# Mutations in a minibinder against a Nitrososphaera flavodoxin-like protein

The target is a flavodoxin-like domain-containing protein from Nitrososphaera.

Target sequence: MKAIVLFDTLFGNTEKIAHSVTKGLQKAGVEAECVNIRAANVEKLHEYDLLALGAPTQYFTASKSMKDFLDRMVELDLKGRCSFAFDTKLDSFMAGSGAKFIEKRLRESGLDIIRKRGSALVIGQKQKEAKKDTLSNATGKVVLKEGMENQFEAIGEELGELLQTSKRKVVGV

Starting binder sequence: GFLARYNAIEAEYKEAGGDPAKIAVVMAKLKQLMADIDEDLEITEEMFETQVRIKKLTLKIRSQ

Folding the sequences together gives this model.
């Protein structure tokens, strides 16, 4: 069983989450790699049994780069492969969900959503210790909320178990 | 739809007259509306417009 975790990232937070998912998949015994979509070989996506895709949420939706990547995936015959969508988003009910967009596009491309999408929460670096550095906080820099990497490592392990159970379930039915 | 639900909530906000209890109800409704949009299977321009409006009203309330 092979998995690829594909990510787009702005501040490195989505990359950290993608690595956490990859680590969890590997703990479950899945051969997994983590690749920035800018370096991904779209022609080789057929080689994977699970495709996990993650991007930062921007203005209620996925990043433009991830949307463009998803458009290219429609041209590929990936039907029936397992998939999972995730995002990084502000810890606010107002943030919307880029993962919702990713998940819908994966479903439209015929991929099987083996687990409901996940969101890793980020918070602004407008900490009290950063008062003197208010201009950098005004640039919208964000960091992962504590515990998000551990949570997504556990999700990665769950994905690996679901992927292996999916194969056994098909055989046993 | 979603935009119509937002418009009803905005009307409630305007009628609240700054009453903290009524504004708390408005905030709860905005949160639920956003949650319902996030859980819907579709992605539409109406949803996007509604999300923008929810954010703007929420920030306005919090600045008061």
């Amino acid at each position: 069983m092979k998995a690829i975790v594909l990510f787009d990232t702005l501040f490195g937070n989505t990359e950290k989450i993608a690595h956490s998912v990859t680590k969890g998949l590997q703990k479950a015994g899945v051969e997994a790699e983590c690749v920035n979509i800018r370096a991904a070989n779209v022609e080789k996506l057929h080689e994977y049994d699970l495709l996990a895709l993650g991007a930062p949420t921007q203005y209620f939706t996925a990043s433009k780069s991830m949307k463009d990547f998803l458009d290219r995936m429609v041209e590929l015959d990936l039907k029936g492969r397992c998939s999972f969508a995730f995002d990084t988003k502000l810890d606010s009910f107002m943030a919307g969900s880029g993962a919702k967009f990713i998940e819908k596009r994966l479903r439209e491309s015929g991929l099987d959503i083996i687990r409901k999408r996940g969101s890793a929460l980020v918070i602004g670096q407008k900490q009290k210790e950063a008062k003197k550095d208010t201009l950098s906080n005004a640039t919208g820099k964000v960091v992962l909320k504590e515990g998000m990497e551990n949570q997504f490592e556990a999700i990665g392990e769950e994905l690996g178990e679901l992927l292996q159970t999916s194969k056994r379930k098909v055989v046993g039915v | 739809g979603f935009l119509a639900r937002y418009n009803a909530i905005e009307a409630e906000y305007k009628e609240a007259g700054g009453d903290p209890a009524k504004i708390a109800v408005v905030m709860a409704k905005l949160k639920q509306l956003m949650a319902d949009i996030d859980e819907d299977l579709e992605i539409t321009e109406e949803m996007f417009e509604t999300q923008v409006r929810i954010k703007k009203l929420t920030l306005k309330i919090r600045s008061q």

All structures and binding outcomes described here come from prediction, and none has been measured.

## 1. Position 37

With asparagine in place of Ile37, in the binder's second helix, the mutant is predicted to bind worse than the starting design and is set aside. Ile37 hydrogen-bonds through its backbone to target Lys100, whereas the mutant cannot be placed reliably on the target. Asparagine has the same backbone atoms, so the hydrophobic side chain may help hold them in position.

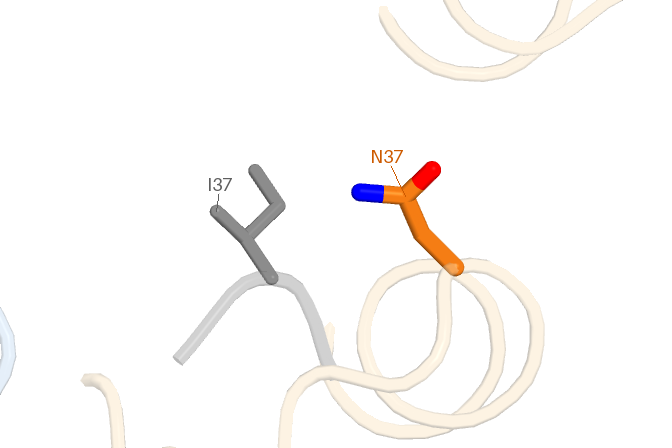
Asparagine in place of Ile37, laid onto the earlier pose, with the old side chain gray, the new one orange and no target residue (blue elsewhere) close enough to draw. Dashes in these pictures mark polar contacts in a single prediction; a bond that most other predictions lack is treated as absent in the text.

## 2. Position 58

Glycine in place of Thr58, in the third helix, is far superior by the score and is carried forward. Threonine rests against target Phe93 and Met94, while glycine only grazes Met94. Elsewhere, binder Leu30 now meets Phe93, binder Arg62 meets Met94, and binder Asp38 gains a salt bridge to target Arg117. Removing the side chain probably lets the target's hydrophobic loop settle more closely against the helices.

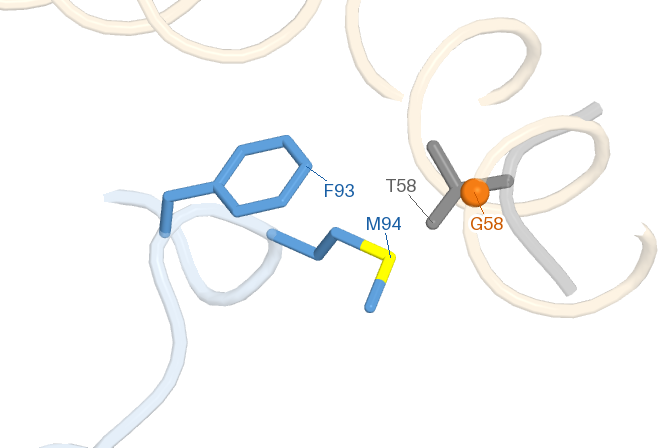
Glycine in place of Thr58, with target Phe93 and Met94.

## 3. Position 41

Aspartate in place of Leu41, in the loop between the second and third helices, is predicted to bind about as well as the best design so far, and leucine stays. Leucine brushes target Lys104 and Arg107; aspartate brushes Lys100 and Lys104. Binder Glu42 gains a salt bridge to Lys104, while binder Asp38 switches its bridge from target Arg117 to Lys89 and meets Gly96. These changes appear to balance out.

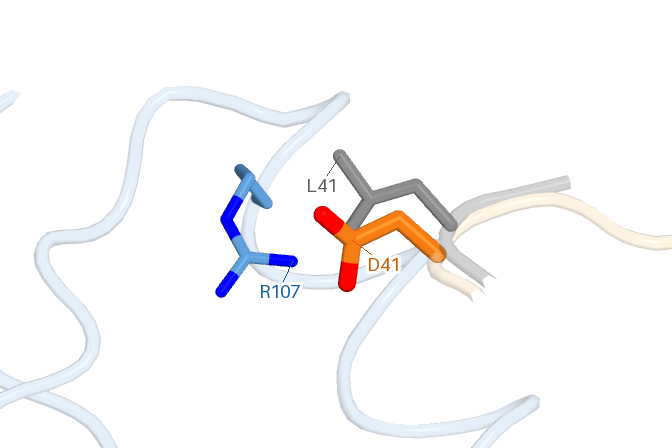
Aspartate in place of Leu41, with target Arg107.

## 4. Position 31

Asparagine in place of Lys31 makes the design far less likely to bind, by the model, and is dropped. This second-helix lysine lies against target Phe93, and without it no dependable binding pose emerges. Its long methylene chain probably covers the aromatic ring in a way that short, polar asparagine cannot.

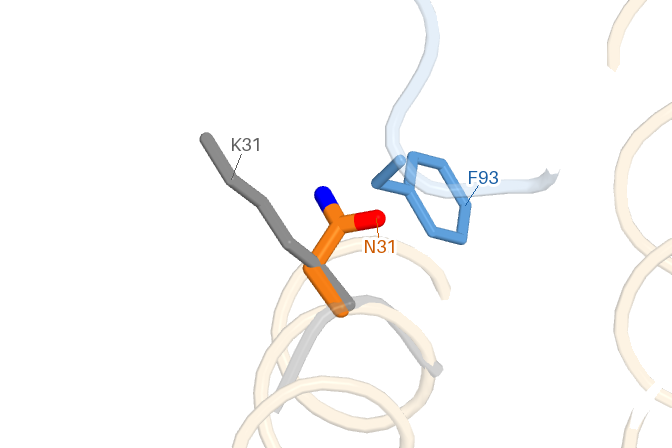
Asparagine in place of Lys31, laid onto the earlier pose, with target Phe93.

## 5. Position 54

The mutant with methionine in place of Ile54 is far inferior by the score, so isoleucine remains. Ile54 contacts target Phe93 from the third helix, while the mutant's placement is uncertain. Both residues are hydrophobic, which suggests that the compact, branched shape of isoleucine matters here.

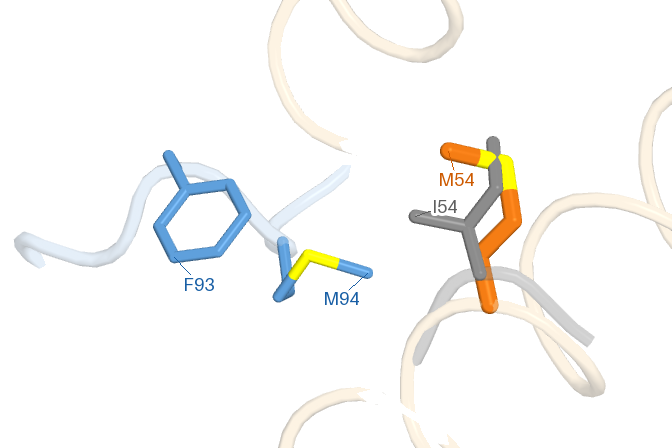
Methionine in place of Ile54, with target Phe93 and Met94.

## 6. Position 30

Glutamate in place of Leu30, in the second helix, is predicted to bind far worse and is not kept. Leucine sits against target Phe93, and the model finds no convincing complex for the mutant. A likely cause is the cost of burying a negative charge beside a nonpolar ring.

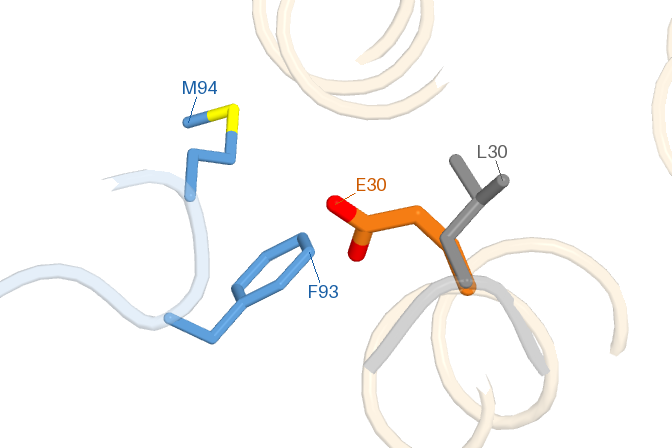
Glutamate in place of Leu30, laid onto the earlier pose, with target Phe93 and Met94.

## 7. Position 62

Glutamate in place of Arg62, near the end of the third helix, is superior by the score and gives the new best design so far. Arginine leans on target Met94, whereas glutamate hardly reaches it, and no contact is gained elsewhere. The contacts do not explain the improvement.

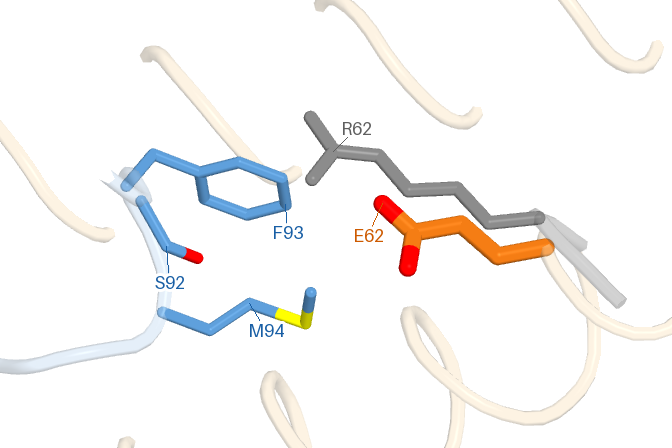
Glutamate in place of Arg62, with target Ser92, Phe93 and Met94.

## 8. Position 47

With glutamine in place of Met47, in the third helix, the design is more likely to bind, by the model, and the mutation is retained. Methionine only skims target Lys100, but glutamine forms a hydrogen bond with it. Binder Met34 also gains contact with target Phe60. An amide probably suits the lysine better than a nonpolar side chain of similar length does.

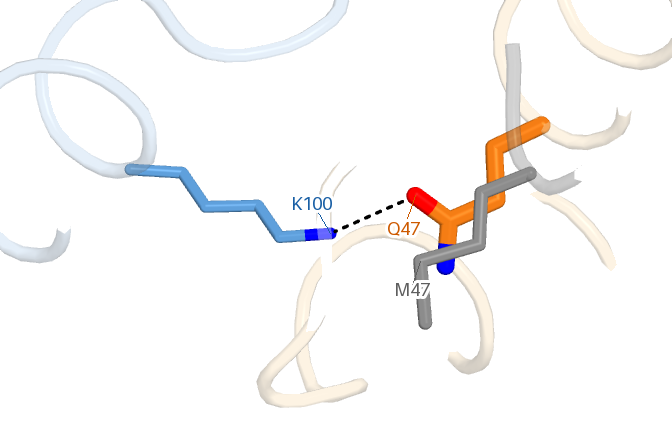
Glutamine in place of Met47, with target Lys100.

## 9. Position 48

Methionine in place of Phe48, also in the third helix, is predicted to bind worse and is discarded. Phenylalanine packs against target Phe60, while methionine makes only glancing contact with Tyr59 and Phe60. Binder Val52 picks up contact with Phe60 as binder Met34 loses it. The flexible side chain seems a poor substitute for contact between two rings.

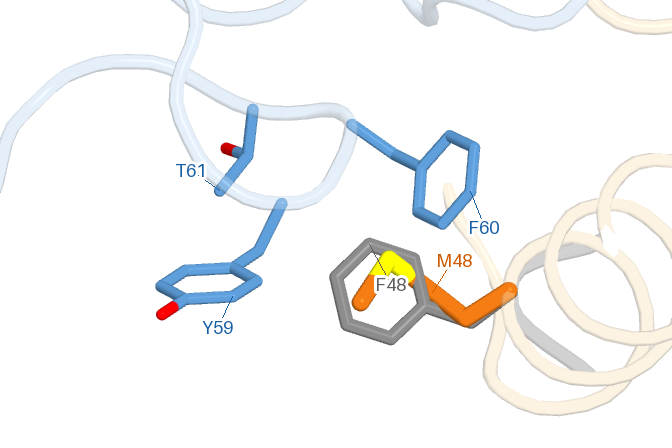
Methionine in place of Phe48, with target Tyr59, Phe60 and Thr61.

## 10. Position 55

By the score, leucine in place of Lys55 is far inferior to the best design so far, which stands. The third-helix lysine lies against target Phe60, and the mutant has no well-defined position on the target. Greater hydrophobicity is apparently not enough; leucine may lack the reach or flexibility that this site needs.

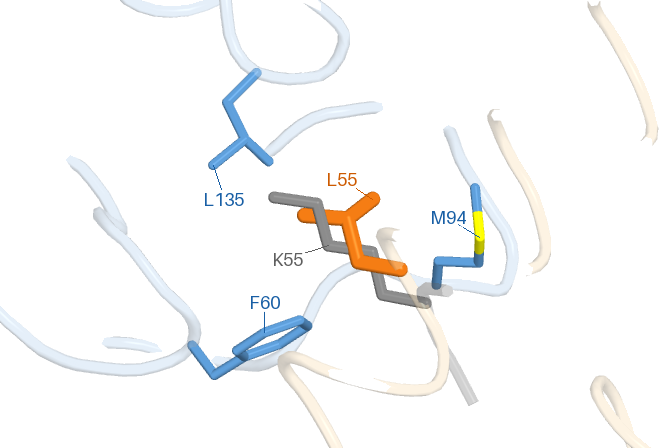
Leucine in place of Lys55, with target Phe60, Met94 and Leu135.

## 11. Position 47

Asparagine in place of Gln47 is predicted to bind far worse, and glutamine stays. Gln47 hydrogen-bonds to target Lys100, whereas the mutant yields no trustworthy pose. Asparagine carries the same amide on a chain one carbon shorter, so it plausibly falls short of the lysine. It is also less favorable in a helix.

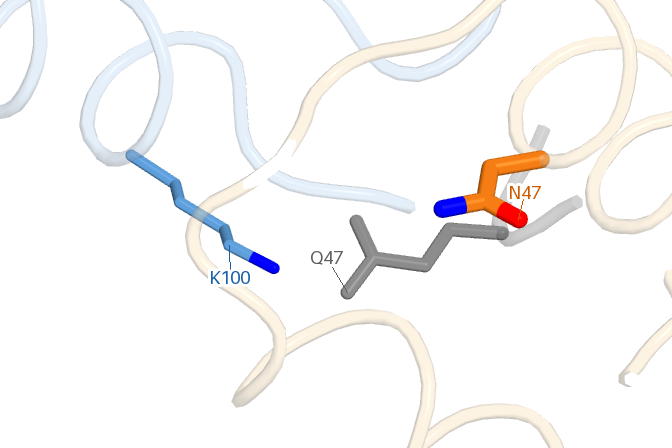
Asparagine in place of Gln47, with target Lys100.

## 12. Position 41

Phenylalanine in place of Leu41 leaves the design less likely to bind, by the model, and is not adopted. Where leucine only grazes target Lys104, the ring settles against target Arg107, but binder Gln47 loses its hydrogen bond to target Lys100. The new loop contact may be worth less than that bond.

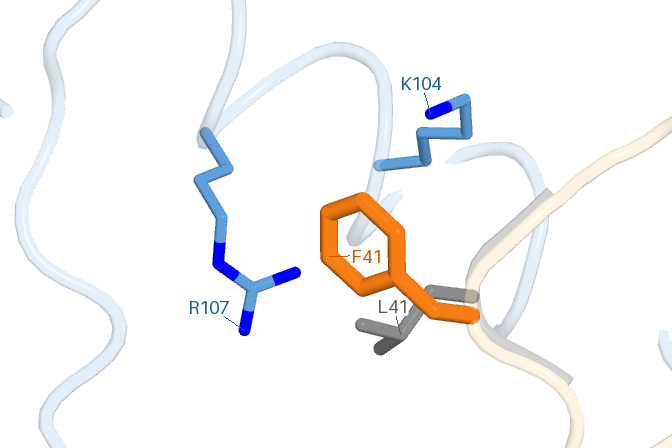
Phenylalanine in place of Leu41, with target Lys104 and Arg107.

## 13. Position 51

With leucine in place of Gln51, the mutant is predicted to bind far worse and is set aside. Glutamine contacts target Phe60 from the third helix, and the mutant cannot be positioned with confidence. Leucine's branched tip may fit poorly, or the amide may have a role that the contacts do not reveal.

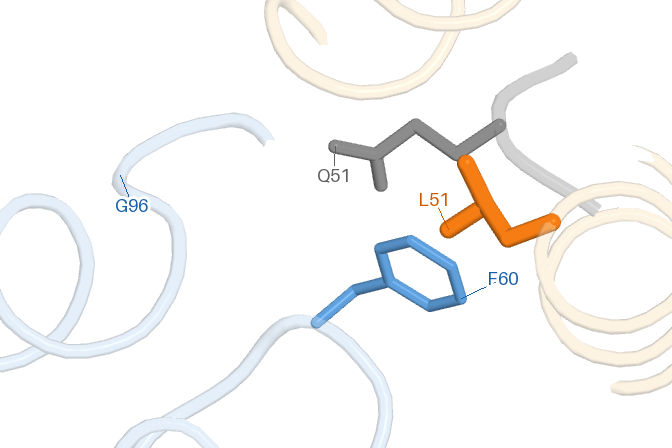
Leucine in place of Gln51, with target Phe60 and Gly96.

## 14. Position 41

Asparagine in place of Leu41 is inferior by the score, so leucine again remains. A faint contact with target Lys104 gives way to a hydrogen bond with target Arg117. Binder Asp38 also gains a salt bridge to target Lys89 and contact with target Gly96. These additions leave the decline unexplained, and show that a design with more contacts need not fare better.

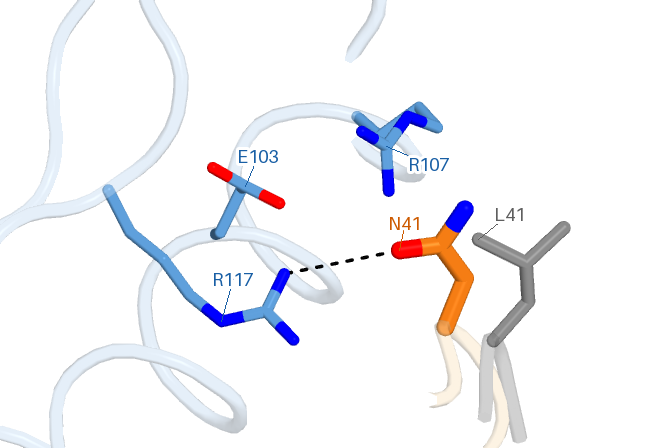
Asparagine in place of Leu41, with target Glu103, Arg107 and Arg117.

## 15. Position 47

By the model, the mutant with phenylalanine in place of Gln47 is far less likely to bind, and it is dropped. The hydrogen bond to target Lys100 is replaced by a marginal touch. Together with the methionine and asparagine results, this suggests that the position needs both a polar tip and enough length to deliver it.

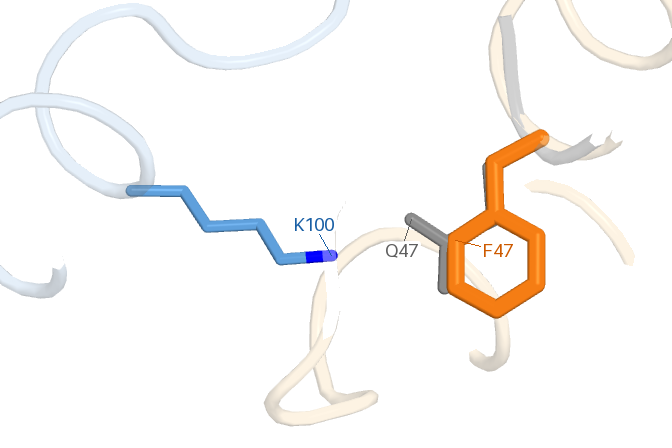
Phenylalanine in place of Gln47, with target Lys100.

## 16. Position 43

Phenylalanine in place of Ile43, in the binder's loop, is far inferior by the score and is not kept. Isoleucine nestles against Lys100, Phe101 and Lys104 on a target helix. The ring keeps these partners and adds target Thr61, but binder Met34 loses contact with target Phe60. The extra bulk may push the neighboring interface out of alignment.

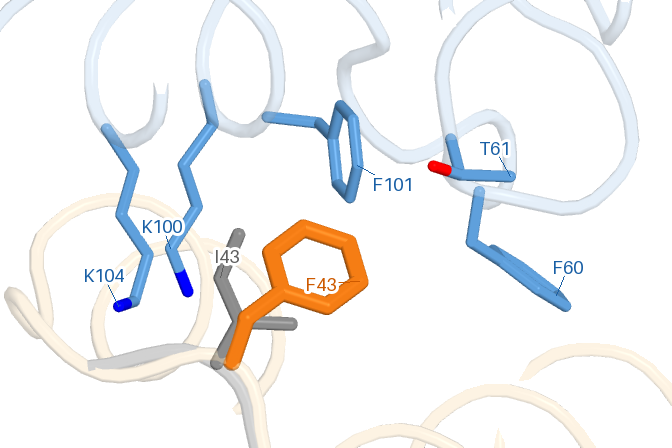
Phenylalanine in place of Ile43, with target Phe60, Thr61, Lys100, Phe101 and Lys104.

## 17. Position 43

Glutamine in place of Ile43 is predicted to bind far worse, and isoleucine stays. Both residues contact target Lys100, Phe101 and Lys104, so the partners alone do not account for the result. The ring and lysine stems probably form a nonpolar recess that fits isoleucine better than either a polar amide or a large ring.

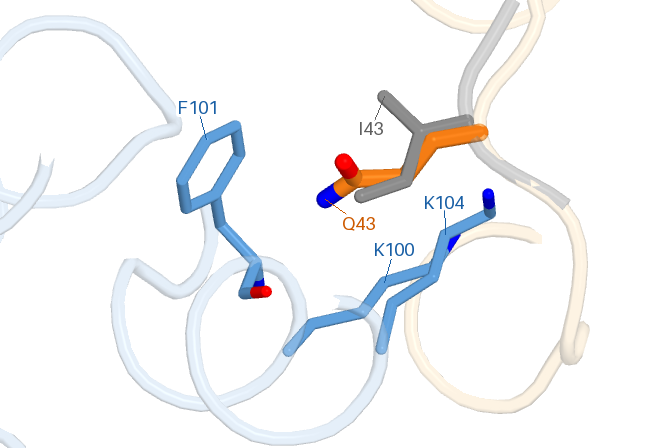
Glutamine in place of Ile43, with target Lys100, Phe101 and Lys104.

## 18. Position 34

Phenylalanine in place of Met34, in the second helix, makes binding far less likely, by the model, and is discarded. Methionine touches target Phe60, Phe93 and Met94 together, while the mutant has no reliable pose. A flexible chain can presumably thread among these residues where a rigid ring cannot.

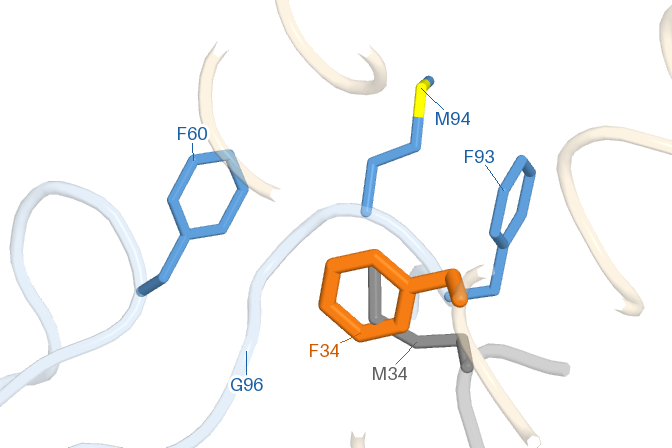
Phenylalanine in place of Met34, with target Phe60, Phe93, Met94 and Gly96.

## The final design

The best design overall carries glycine in place of Thr58, glutamate in place of Arg62 and glutamine in place of Met47. It is predicted to bind far better than the starting design, and its interface is modelled with confidence.

Final binder sequence: GFLARYNAIEAEYKEAGGDPAKIAVVMAKLKQLMADIDEDLEITEEQFETQVRIKKLGLKIESQ

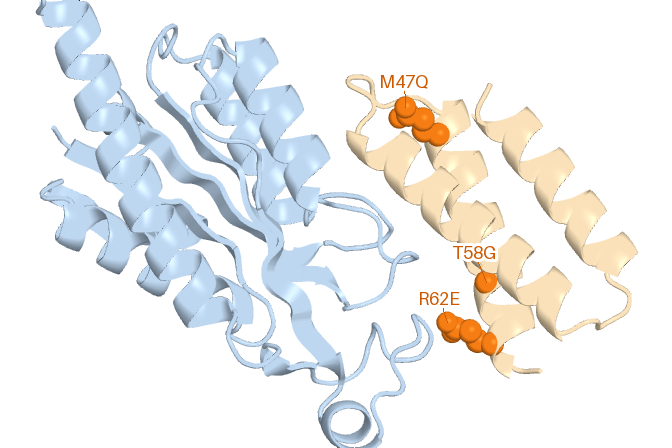
The whole final complex, with the target pale blue, the binder pale orange and the side chains that differ from the start as orange spheres.

## What this target wants from a binder

The predictions favor a close fit around the target's hydrophobic loop residues Phe60, Phe93 and Met94. Binder Met27, Leu30, Lys31 and Ile54 surround Phe93, while binder Phe48, Gln51 and Lys55 cover Phe60. The binder's flexible Met34 links these patches, and its Leu59 meets target Met94 and Leu135. Among the residues compared, the model prefers branched hydrophobic side chains at positions 30 and 54, an aromatic ring at 48, and long chains with polar ends at 31, 51 and 55. Glycine at 58 appears to leave useful room, and glutamate is favored over arginine at 62 for reasons that remain unclear.

Around target Lys100, the predictions favor a compact hydrophobic residue at binder position 43 and the long amide of glutamine at 47. Binder Ile37, Asp40 and Glu42 make backbone hydrogen bonds to the same lysine. Nearby, the binder's acidic Asp38 and Glu39 form salt bridges with target Arg117 and Lys116, respectively.

The predictions argue against large rings at binder positions 34, 43 and 47, a negative charge at 30, amides at 37 and 43, and the shorter asparagine at 31 and 47. They also disfavor leucine at 51 and 55 and methionine at 48 and 54, despite the aromatic neighbors. At position 41, no replacement tried improves on leucine, even when it adds contacts.